Client: How does a small protein grip a surface where exposed aromatic rings and methionines lie among charged side chains? That is the problem posed by this DUF2487 domain-containing protein from Bacillaceae.

The target is: MKWTAKDVDMYQQAKEYVDTALVPCVPIGITNMKAFAEMSEHTLFIANEVERQFKGRVMLFPPLTYFVQEQIQARVYEWINMLKQAGFQHICFLTSHADIADESFVYVPALPLEHADGAYKQKVMRQQVEQVMDALVAKWTLKN

The starting minibinder, 80 residues long, is: SNESKLKKLRFKVESILTNPGIPDEVKEKIRKAYEKLIKKKNVSKEEIRKVVEYIKEQLKPYFPGGDFMLDDFEEEVLND

Computed backbone of the complex, before any changes:
């Protein structure tokens, strides 16, 4: 499920099955704007692939977008509160910016792949998609 | 490759078997079909397709908006 009116209509008929919210976290920096845009592209690519693999269980939300100088902890807690209130049992934030020591975050670093060959680039992307998928399966297995 | 297809199928099966909204009887049928498949030494694409079709049929009554969550299930597993 993606954040479109069509998919939301389908989600509303499947709330007991679509219990996982996936939220990309994308930074904006006014210094090194290209690097932050690349992080955002990477994060969104991984998030879209994870949603595609877990259709029927995962809702992909619009990104939590922030300036790198912001303290986002209060915003993250508010997103968790609102998404739990909507009925999502599991909430996963996806980031390429920083490894946040919080169980709701999964870190997928944006590697310098612009000059790598296409086969190696695809391998790295596939490995990171699988990392996120493994993290979601672990959440689902723990029954918390 | 068929190994890659089986890995994709594993993720989808894990998402089903861990879903509390799906009845345990249905999950047990799916678990048995999946386990029988992965015990085979050389699994053909057609054998994977048959198990995917079986899983879709078991889940069909629990997605009343139609098969929209399952429509791409076969495509997602078999297009490698």
């Amino acid at each position: 499920m993606k954040w479109t009116a069509k998919d939301v209509d389908m989600y509303q008929q499947a709330k007991e099955y679509v219990d996982t919210a996936l939220v990309p976290c994308v930074p904006i920096g006014i210094t090194n704007m290209k690097a932050f845009a690349e992080m955002s592209e990477h994060t969104l690519f991984i998030a879209n692939e994870v949603e595609r693999q877990f259709k029927g269980r995962v809702m992909l939300f619009p990104p939590l977008t922030y300036f790198v100088q912001e303290q986002i902890q209060a915003r993250v807690y508010e997103w968790i509160n609102m998404l739990k209130q909507a009925g999502f049992q599991h909430i996963c934030f996806l980031t390429s910016h920083a490894d946040i020591a919080d169980e709701s975050f999964v870190y997928v670093p944006a590697l310098p792949l612009e000059h790598a060959d296409g086969a190696y680039k695809q391998k790295v992307m596939r490995q990171q998609v699988e990392q996120v998928m493994d993290a979601l399966v672990a959440k689902w297995t723990l029954k918390n | 490759s068929n190994e890659s297809k089986l890995k994709k199928l594993r993720f989808k099966v894990e998402s089903i078997l861990t879903n509390p909204g799906i009845p345990d009887e249905v999950k047990e049928k799916i678990r048995k079909a999946y386990e029988k498949l992965i015990k085979k030494k050389n699994v053909s694409k057609e054998e994977i397709r048959k198990v995917v079709e079986y899983i879709k049929e078991q889940l069909k009554p629990y997605f009343p908006g139609g098969d929209f969550m399952l429509d791409d299930f076969e495509e997602e597993v078999l297009n490698d």

Consultant: It has to cover the greasy patches while leaving the charges paired or in water. Every structure and binding effect here comes from computational prediction, not laboratory measurement.

Client: In round 1, does K12Y/S15D/Y62L/E76W push the binder's affinity up or down?

Consultant: Far down, by prediction. In the starting binder, K12, S15 and Y62 hydrogen-bond to target Q53, R57 and Y17 respectively, and E76 pairs with target R52. The variant cannot be placed reliably, so no single substitution can be blamed. We keep the starting design.

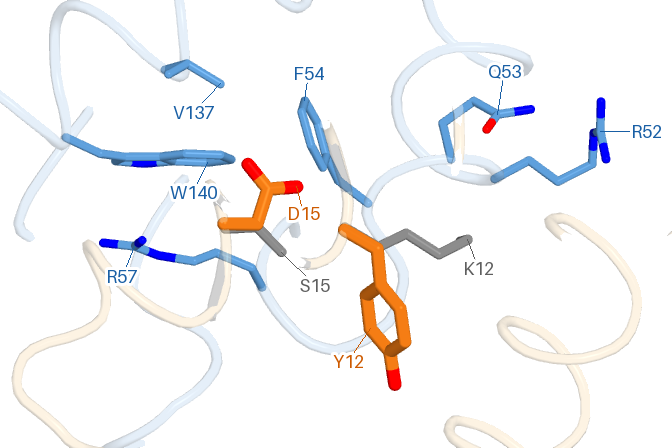
S15D and K12Y laid onto the earlier pose, with old side chains gray, new ones orange, and target residues including Q53, F54 and R57 blue. The close-ups each come from a single predicted structure, whose polar contacts are dashed; a bond that most other predictions lack is treated as absent in the text.

Client: Is binding preserved, improved or reduced after N19I/M69Q in round 2?

Consultant: Reduced, in the prediction. The binder's loop residue N19 hydrogen-bonds to the backbone of target Y17, which an isoleucine side chain cannot do. In helix 4, glutamine trades methionine's contacts with target M1 and G56 for F54 and K55. Either change could be costly, and neither is kept.

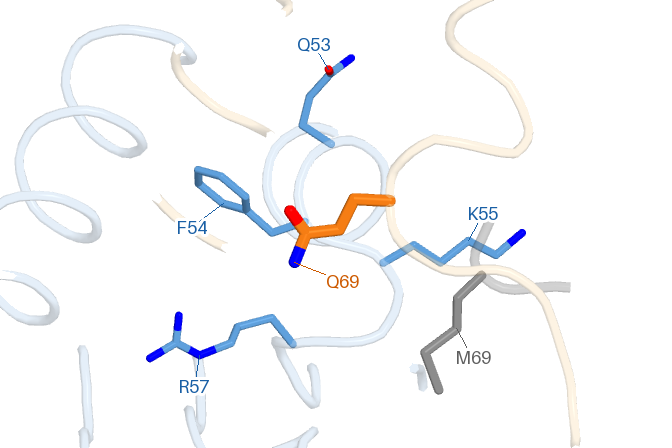
M69Q near target F54 and K55, with the old binder laid onto the new pose.

Client: Does round 3's F11Y/E76N outperform the starting design?

Consultant: Yes, it is predicted to. In helix 1, Y11 still lies against target F54, M133 and D134, and its hydroxyl adds a hydrogen bond to D134. In helix 5, N76 touches target R52 but gives up the salt bridge. The new bond may help, though the effects aren't separated. Both substitutions carry forward.

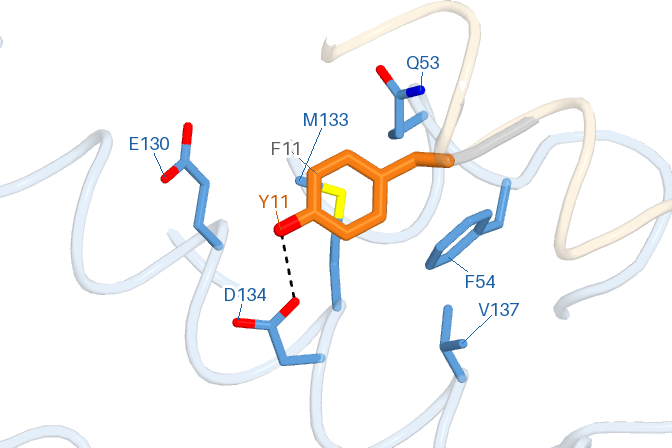
F11Y beside target F54, M133 and D134.

Client: Which way does S4Y/G21A move affinity in round 4?

Consultant: Neither way, the prediction suggests. In helix 1, Y4 reaches target R126, where serine had no stable partner. In the loop, A21 rests against target E16 and Y17, which glycine only grazed. The added contact brings no clear gain, so the pair is not adopted.

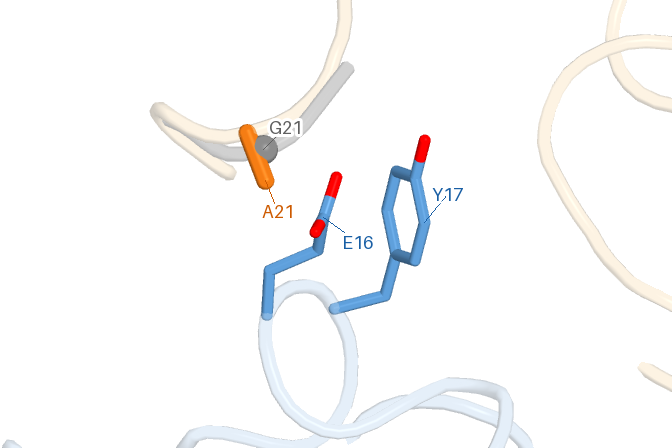
G21A beside target E16 and Y17.

Client: What becomes of binding with T18I/Y62W in round 5?

Consultant: It is predicted to fall sharply. Binder T18 hydrogen-bonds to target R57 and leans on W140, while binder Y62 bonds through its backbone to target Y17. Losing threonine's hydroxyl or adding tryptophan's bulk could hurt, but the variant has no dependable placement to settle it. Both are discarded.

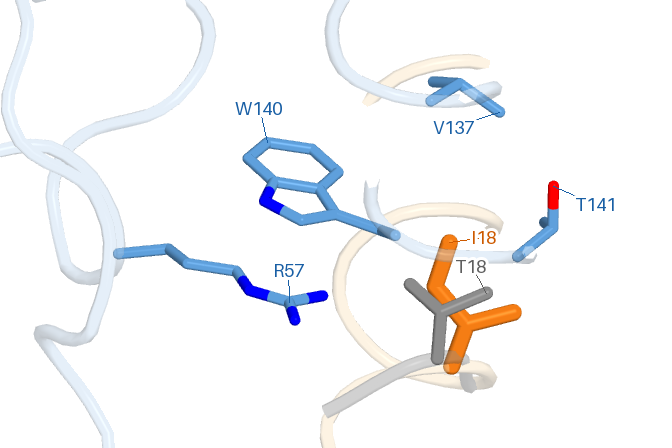
T18I near target R57, W140 and T141.

Client: Does K7S/Y11W/E14D/I22M, in round 6, beat the best design so far?

Consultant: No, its predicted binding is weaker. S7 loses the salt bridge to target E130, and W11 covers more surface but lacks the hydrogen bond to target D134. Binder D14 and M22 keep their predecessors' partners. The lost polar contacts may contribute, and the set is dropped.

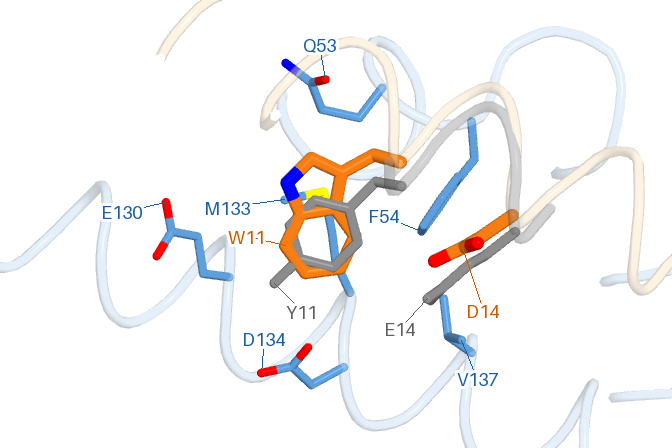
Y11W and E14D near target F54, D134 and V137.

Client: For round 7, does S15D/N19D/F63L/F68W send affinity up or down?

Consultant: Down, as modelled. Both aspartates form salt bridges with target R57, but position 19 loses its bond to the backbone of target Y17. L63 loses touch with target G56, and W68 exchanges target D7 for M1. The new charge pairs may not repay the cost of shedding water. Nothing is kept.

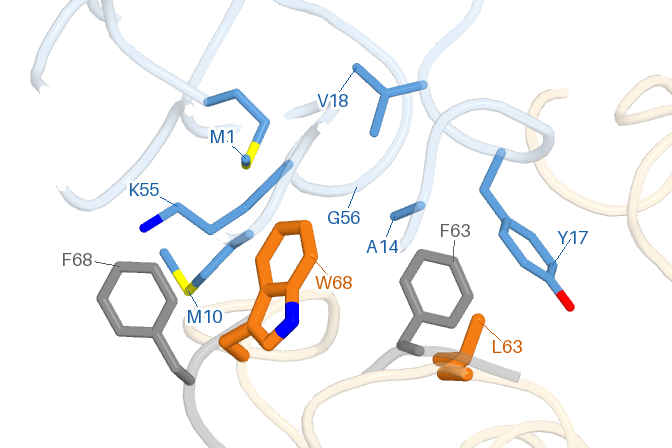
F68W and F63L near target M1, M10, Y17 and G56.

Client: Is binding preserved, improved or reduced by round 8's S15A/T18M/I22M/D72Y?

Consultant: Greatly reduced, by prediction, and the set is discarded. The original residues engage target F54, W140, R57, Y17 and K55, but the variant finds no convincing position. As in round 5, binder T18 is replaced, which hints at its importance without isolating it.

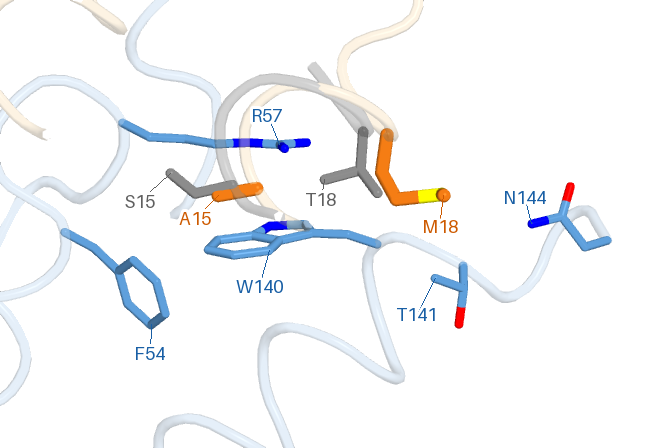
T18M and S15A near target F54, R57 and W140.

Client: Does G21Y/I22V outperform the best design so far in round 9?

Consultant: No, it is expected to underperform and is set aside. Y21 sits against target E16 and Y17 more fully than glycine, and V22 touches Y17 as isoleucine did. These loop contacts don't explain the decline.

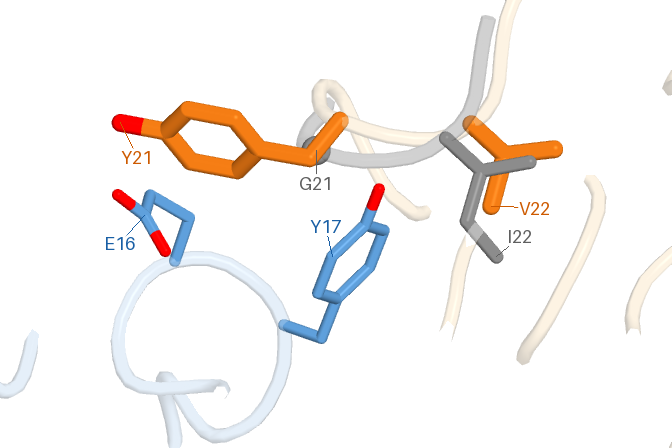
G21Y and I22V beside target E16 and Y17.

Client: I'd welcome your view on whether Y11L/E14M raises or lowers affinity in round 10.

Consultant: Neither, it seems from the prediction. L11 keeps target M133 but loses F54 and the D134 hydrogen bond, while M14 touches target V137 as glutamate did. Either tyrosine's extra contacts are dispensable or methionine compensates. The design stays as it is.

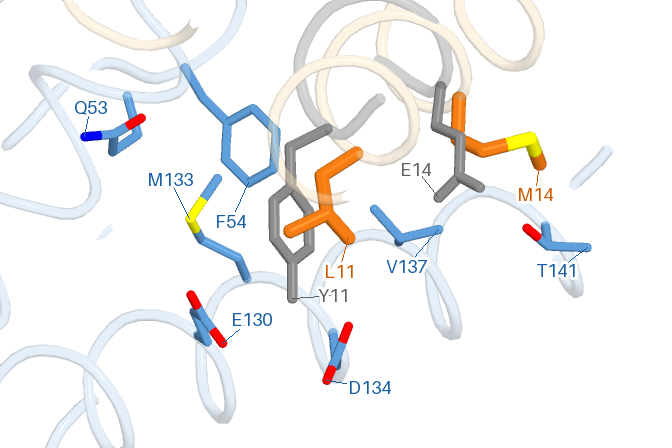
Y11L and E14M near target M133, D134 and V137.

Client: How does binding fare with S4Y/G21A/G65V/F68Y in round 11?

Consultant: It is predicted to improve. Y4 and A21 repeat their round 4 contacts. In the loop, V65 meets target A14, Y17 and G56, where glycine had no lasting contact. Y68 keeps target M10 and trades D7 for M1, K55 and G56. The salt bridge to target K55 passes from binder D72 to D71, and binder Y62 loses its backbone hydrogen bond.

Since S4Y/G21A alone changed little, the gain probably needs V65, Y68 or both. All four carry forward.

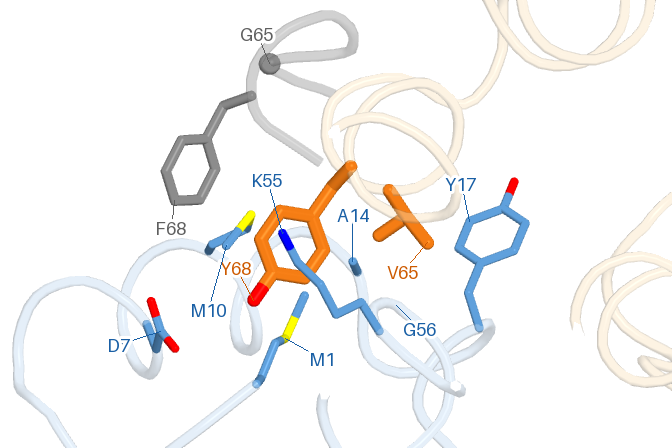
F68Y and G65V near target M10, A14 and Y17, with the old binder laid onto the new pose.

Client: Does round 12's S15F/I22W do better than that?

Consultant: No, they are predicted to perform alike. F15 retains serine's contacts with target F54 and W140, and the bond to R57 survives because it uses the binder's backbone. W22 touches target Y17 as isoleucine did. Both positions seem to have room for bulk, but neither change is adopted.

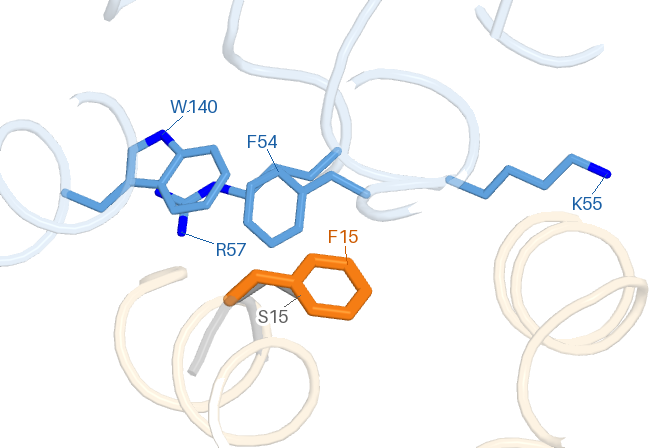
S15F beside target F54, R57 and W140.

Client: Does Y62V/D72G push affinity up or down in round 13?

Consultant: Up, in the prediction. In helix 3, V62 stays against target Y17 and restores the backbone hydrogen bond to it. G72 gives up contact with target K55, while binder P64 gains target Q13 and Y17. A smaller side chain at 62 or a more flexible loop at 72 may let this stretch settle better. Both are kept.

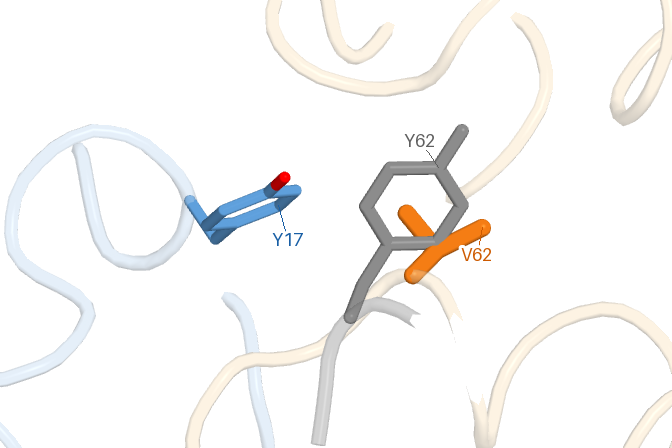
Y62V beside target Y17.

Client: Is binding preserved, improved or reduced with E14V/V65G in round 14?

Consultant: Preserved, as computed. V14 keeps the contact with target V137. V65 by now lies against target M10 and Q13, whereas glycine only brushes M10. So V65 may be dispensable here, unless V14 offsets its loss. The best design so far stands.

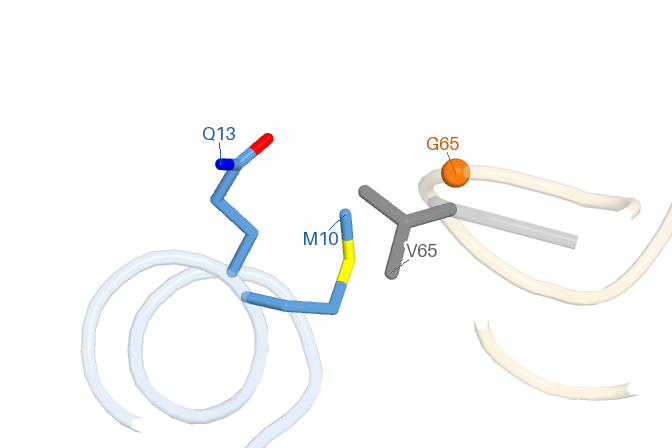
V65G near target M10 and Q13.

Client: Does Y11F/N19D/V62Y/V65Y outperform it in round 15?

Consultant: No, its predicted binding is much weaker. F11 loses the hydrogen bond to target D134, and D19 the bond to the backbone of target Y17. Y62 keeps its backbone bond but no longer nestles against that tyrosine, while Y65 retains valine's partners. Several losses may add up, and the set is dropped.

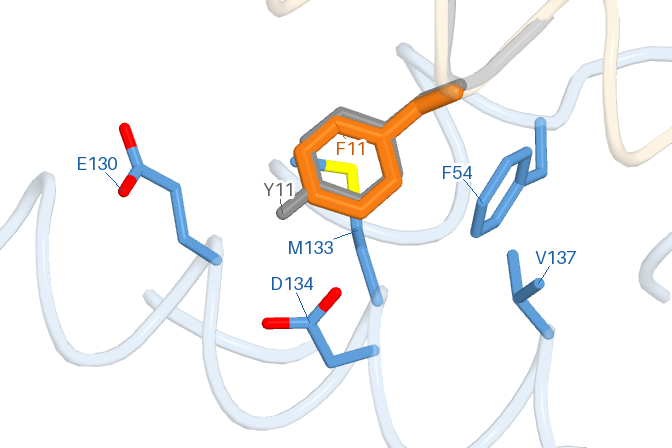
Y11F near target F54, M133 and D134.

Client: Which direction does affinity take with Y4E/F63Y in round 16?

Consultant: Downward, by prediction. E4 gives up tyrosine's contact with target R126 and puts a negative charge near target E130, while Y63 touches target Y17 as phenylalanine did. Repulsion is a plausible cause, though the added hydroxyl at 63 could also matter. Neither is kept.

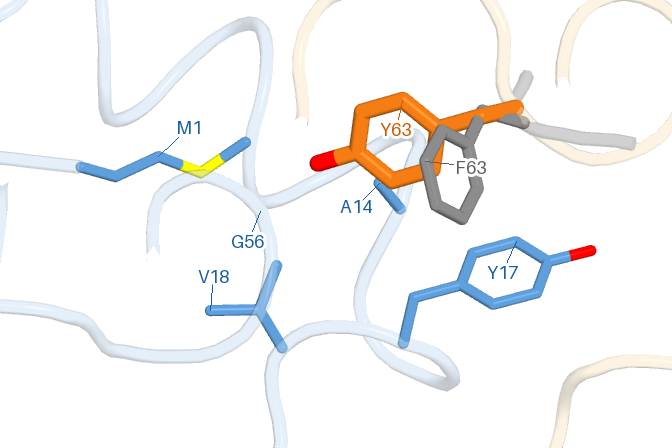
F63Y near target Y17, V18 and G56.

Client: What happens to binding after K7A/Y11R/V62S/D80Y in round 17?

Consultant: It drops steeply in the prediction. A7 loses the salt bridge to target E130, and S62 scarcely reaches target Y17. R11 pairs with target E130 and D134, and Y80 finds a patch around target F45 and M125, but these gains apparently cannot make up the difference. The design is unchanged.

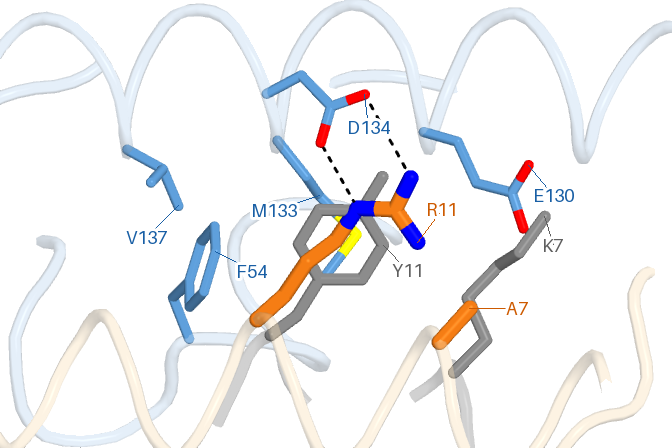
Y11R and K7A near target F54, E130 and D134.

Client: Does round 18's K8L/Y11L/N19Q/A21E beat the best design so far?

Consultant: No, it is expected to bind less well. L8 gains contact with target Q53 and M133, and Q19 bonds to the target backbone at G56 as well as Y17. However, L11 keeps only target M133, binder K7 loses its salt bridge, and E21 puts an acid beside target E16. Leucine at 11 was tolerated in round 10, so it can't simply take the blame. None is retained.

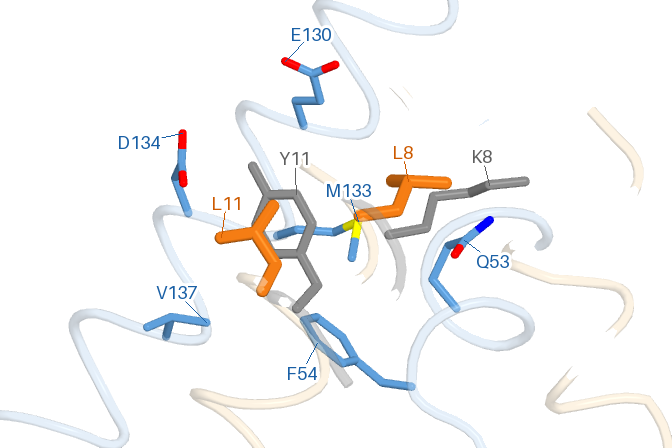
Y11L and K8L near target Q53, F54 and M133.

Client: Which design comes out best overall?

Consultant: The one from round 13, carrying S4Y/F11Y/G21A/Y62V/G65V/F68Y/D72G/E76N. It is predicted to bind far better than the start, with a confidently modelled interface.

Its sequence is: SNEYKLKKLRYKVESILTNPAIPDEVKEKIRKAYEKLIKKKNVSKEEIRKVVEYIKEQLKPVFPVGDYMLDGFEENVLND

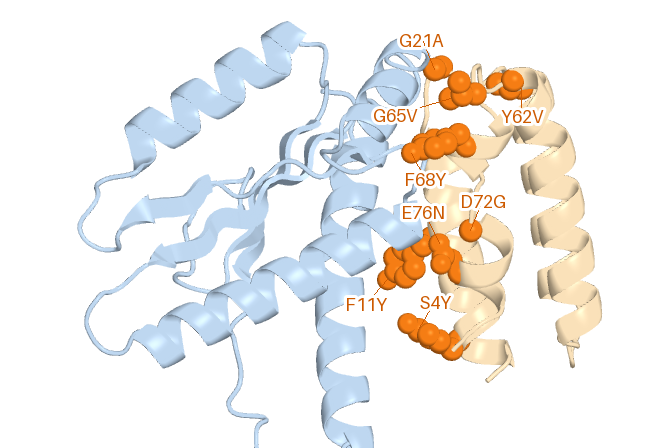
The whole final complex, with the target pale blue, the binder pale orange and side chains that differ from the start as orange spheres.

Client: So what does this target want from a binder?

Consultant: Along binder helix 1, the predictions favor lysine at 7 opposite target E130, and a largely hydrophobic side chain at 11 against target M133, with tyrosine also reaching F54 and D134. They favor neutral hydrogen-bonding residues at 18 and 19: threonine for target R57 and asparagine for the backbone of target Y17.

That target tyrosine is a hub, surrounded by the binder's nonpolar A21, I22, V62, F63, P64 and M69. Nearby, binder Y68 covers target M1 and M10, while binder D71 and N76 give target K55 and R52 polar partners. Binder positions 14, 15, 22 and 65 tolerate some variety.

Because the substitutions come in groups, the warnings are inferences. The predictions lean against replacing T18, losing the salt bridge at 7, or putting acids at 4, 19 or 21. Extra bulk and new salt bridges bring no dependable gain, so the favored approach is to add snug nonpolar contact while keeping the hydrogen bonds to target R57 and Y17.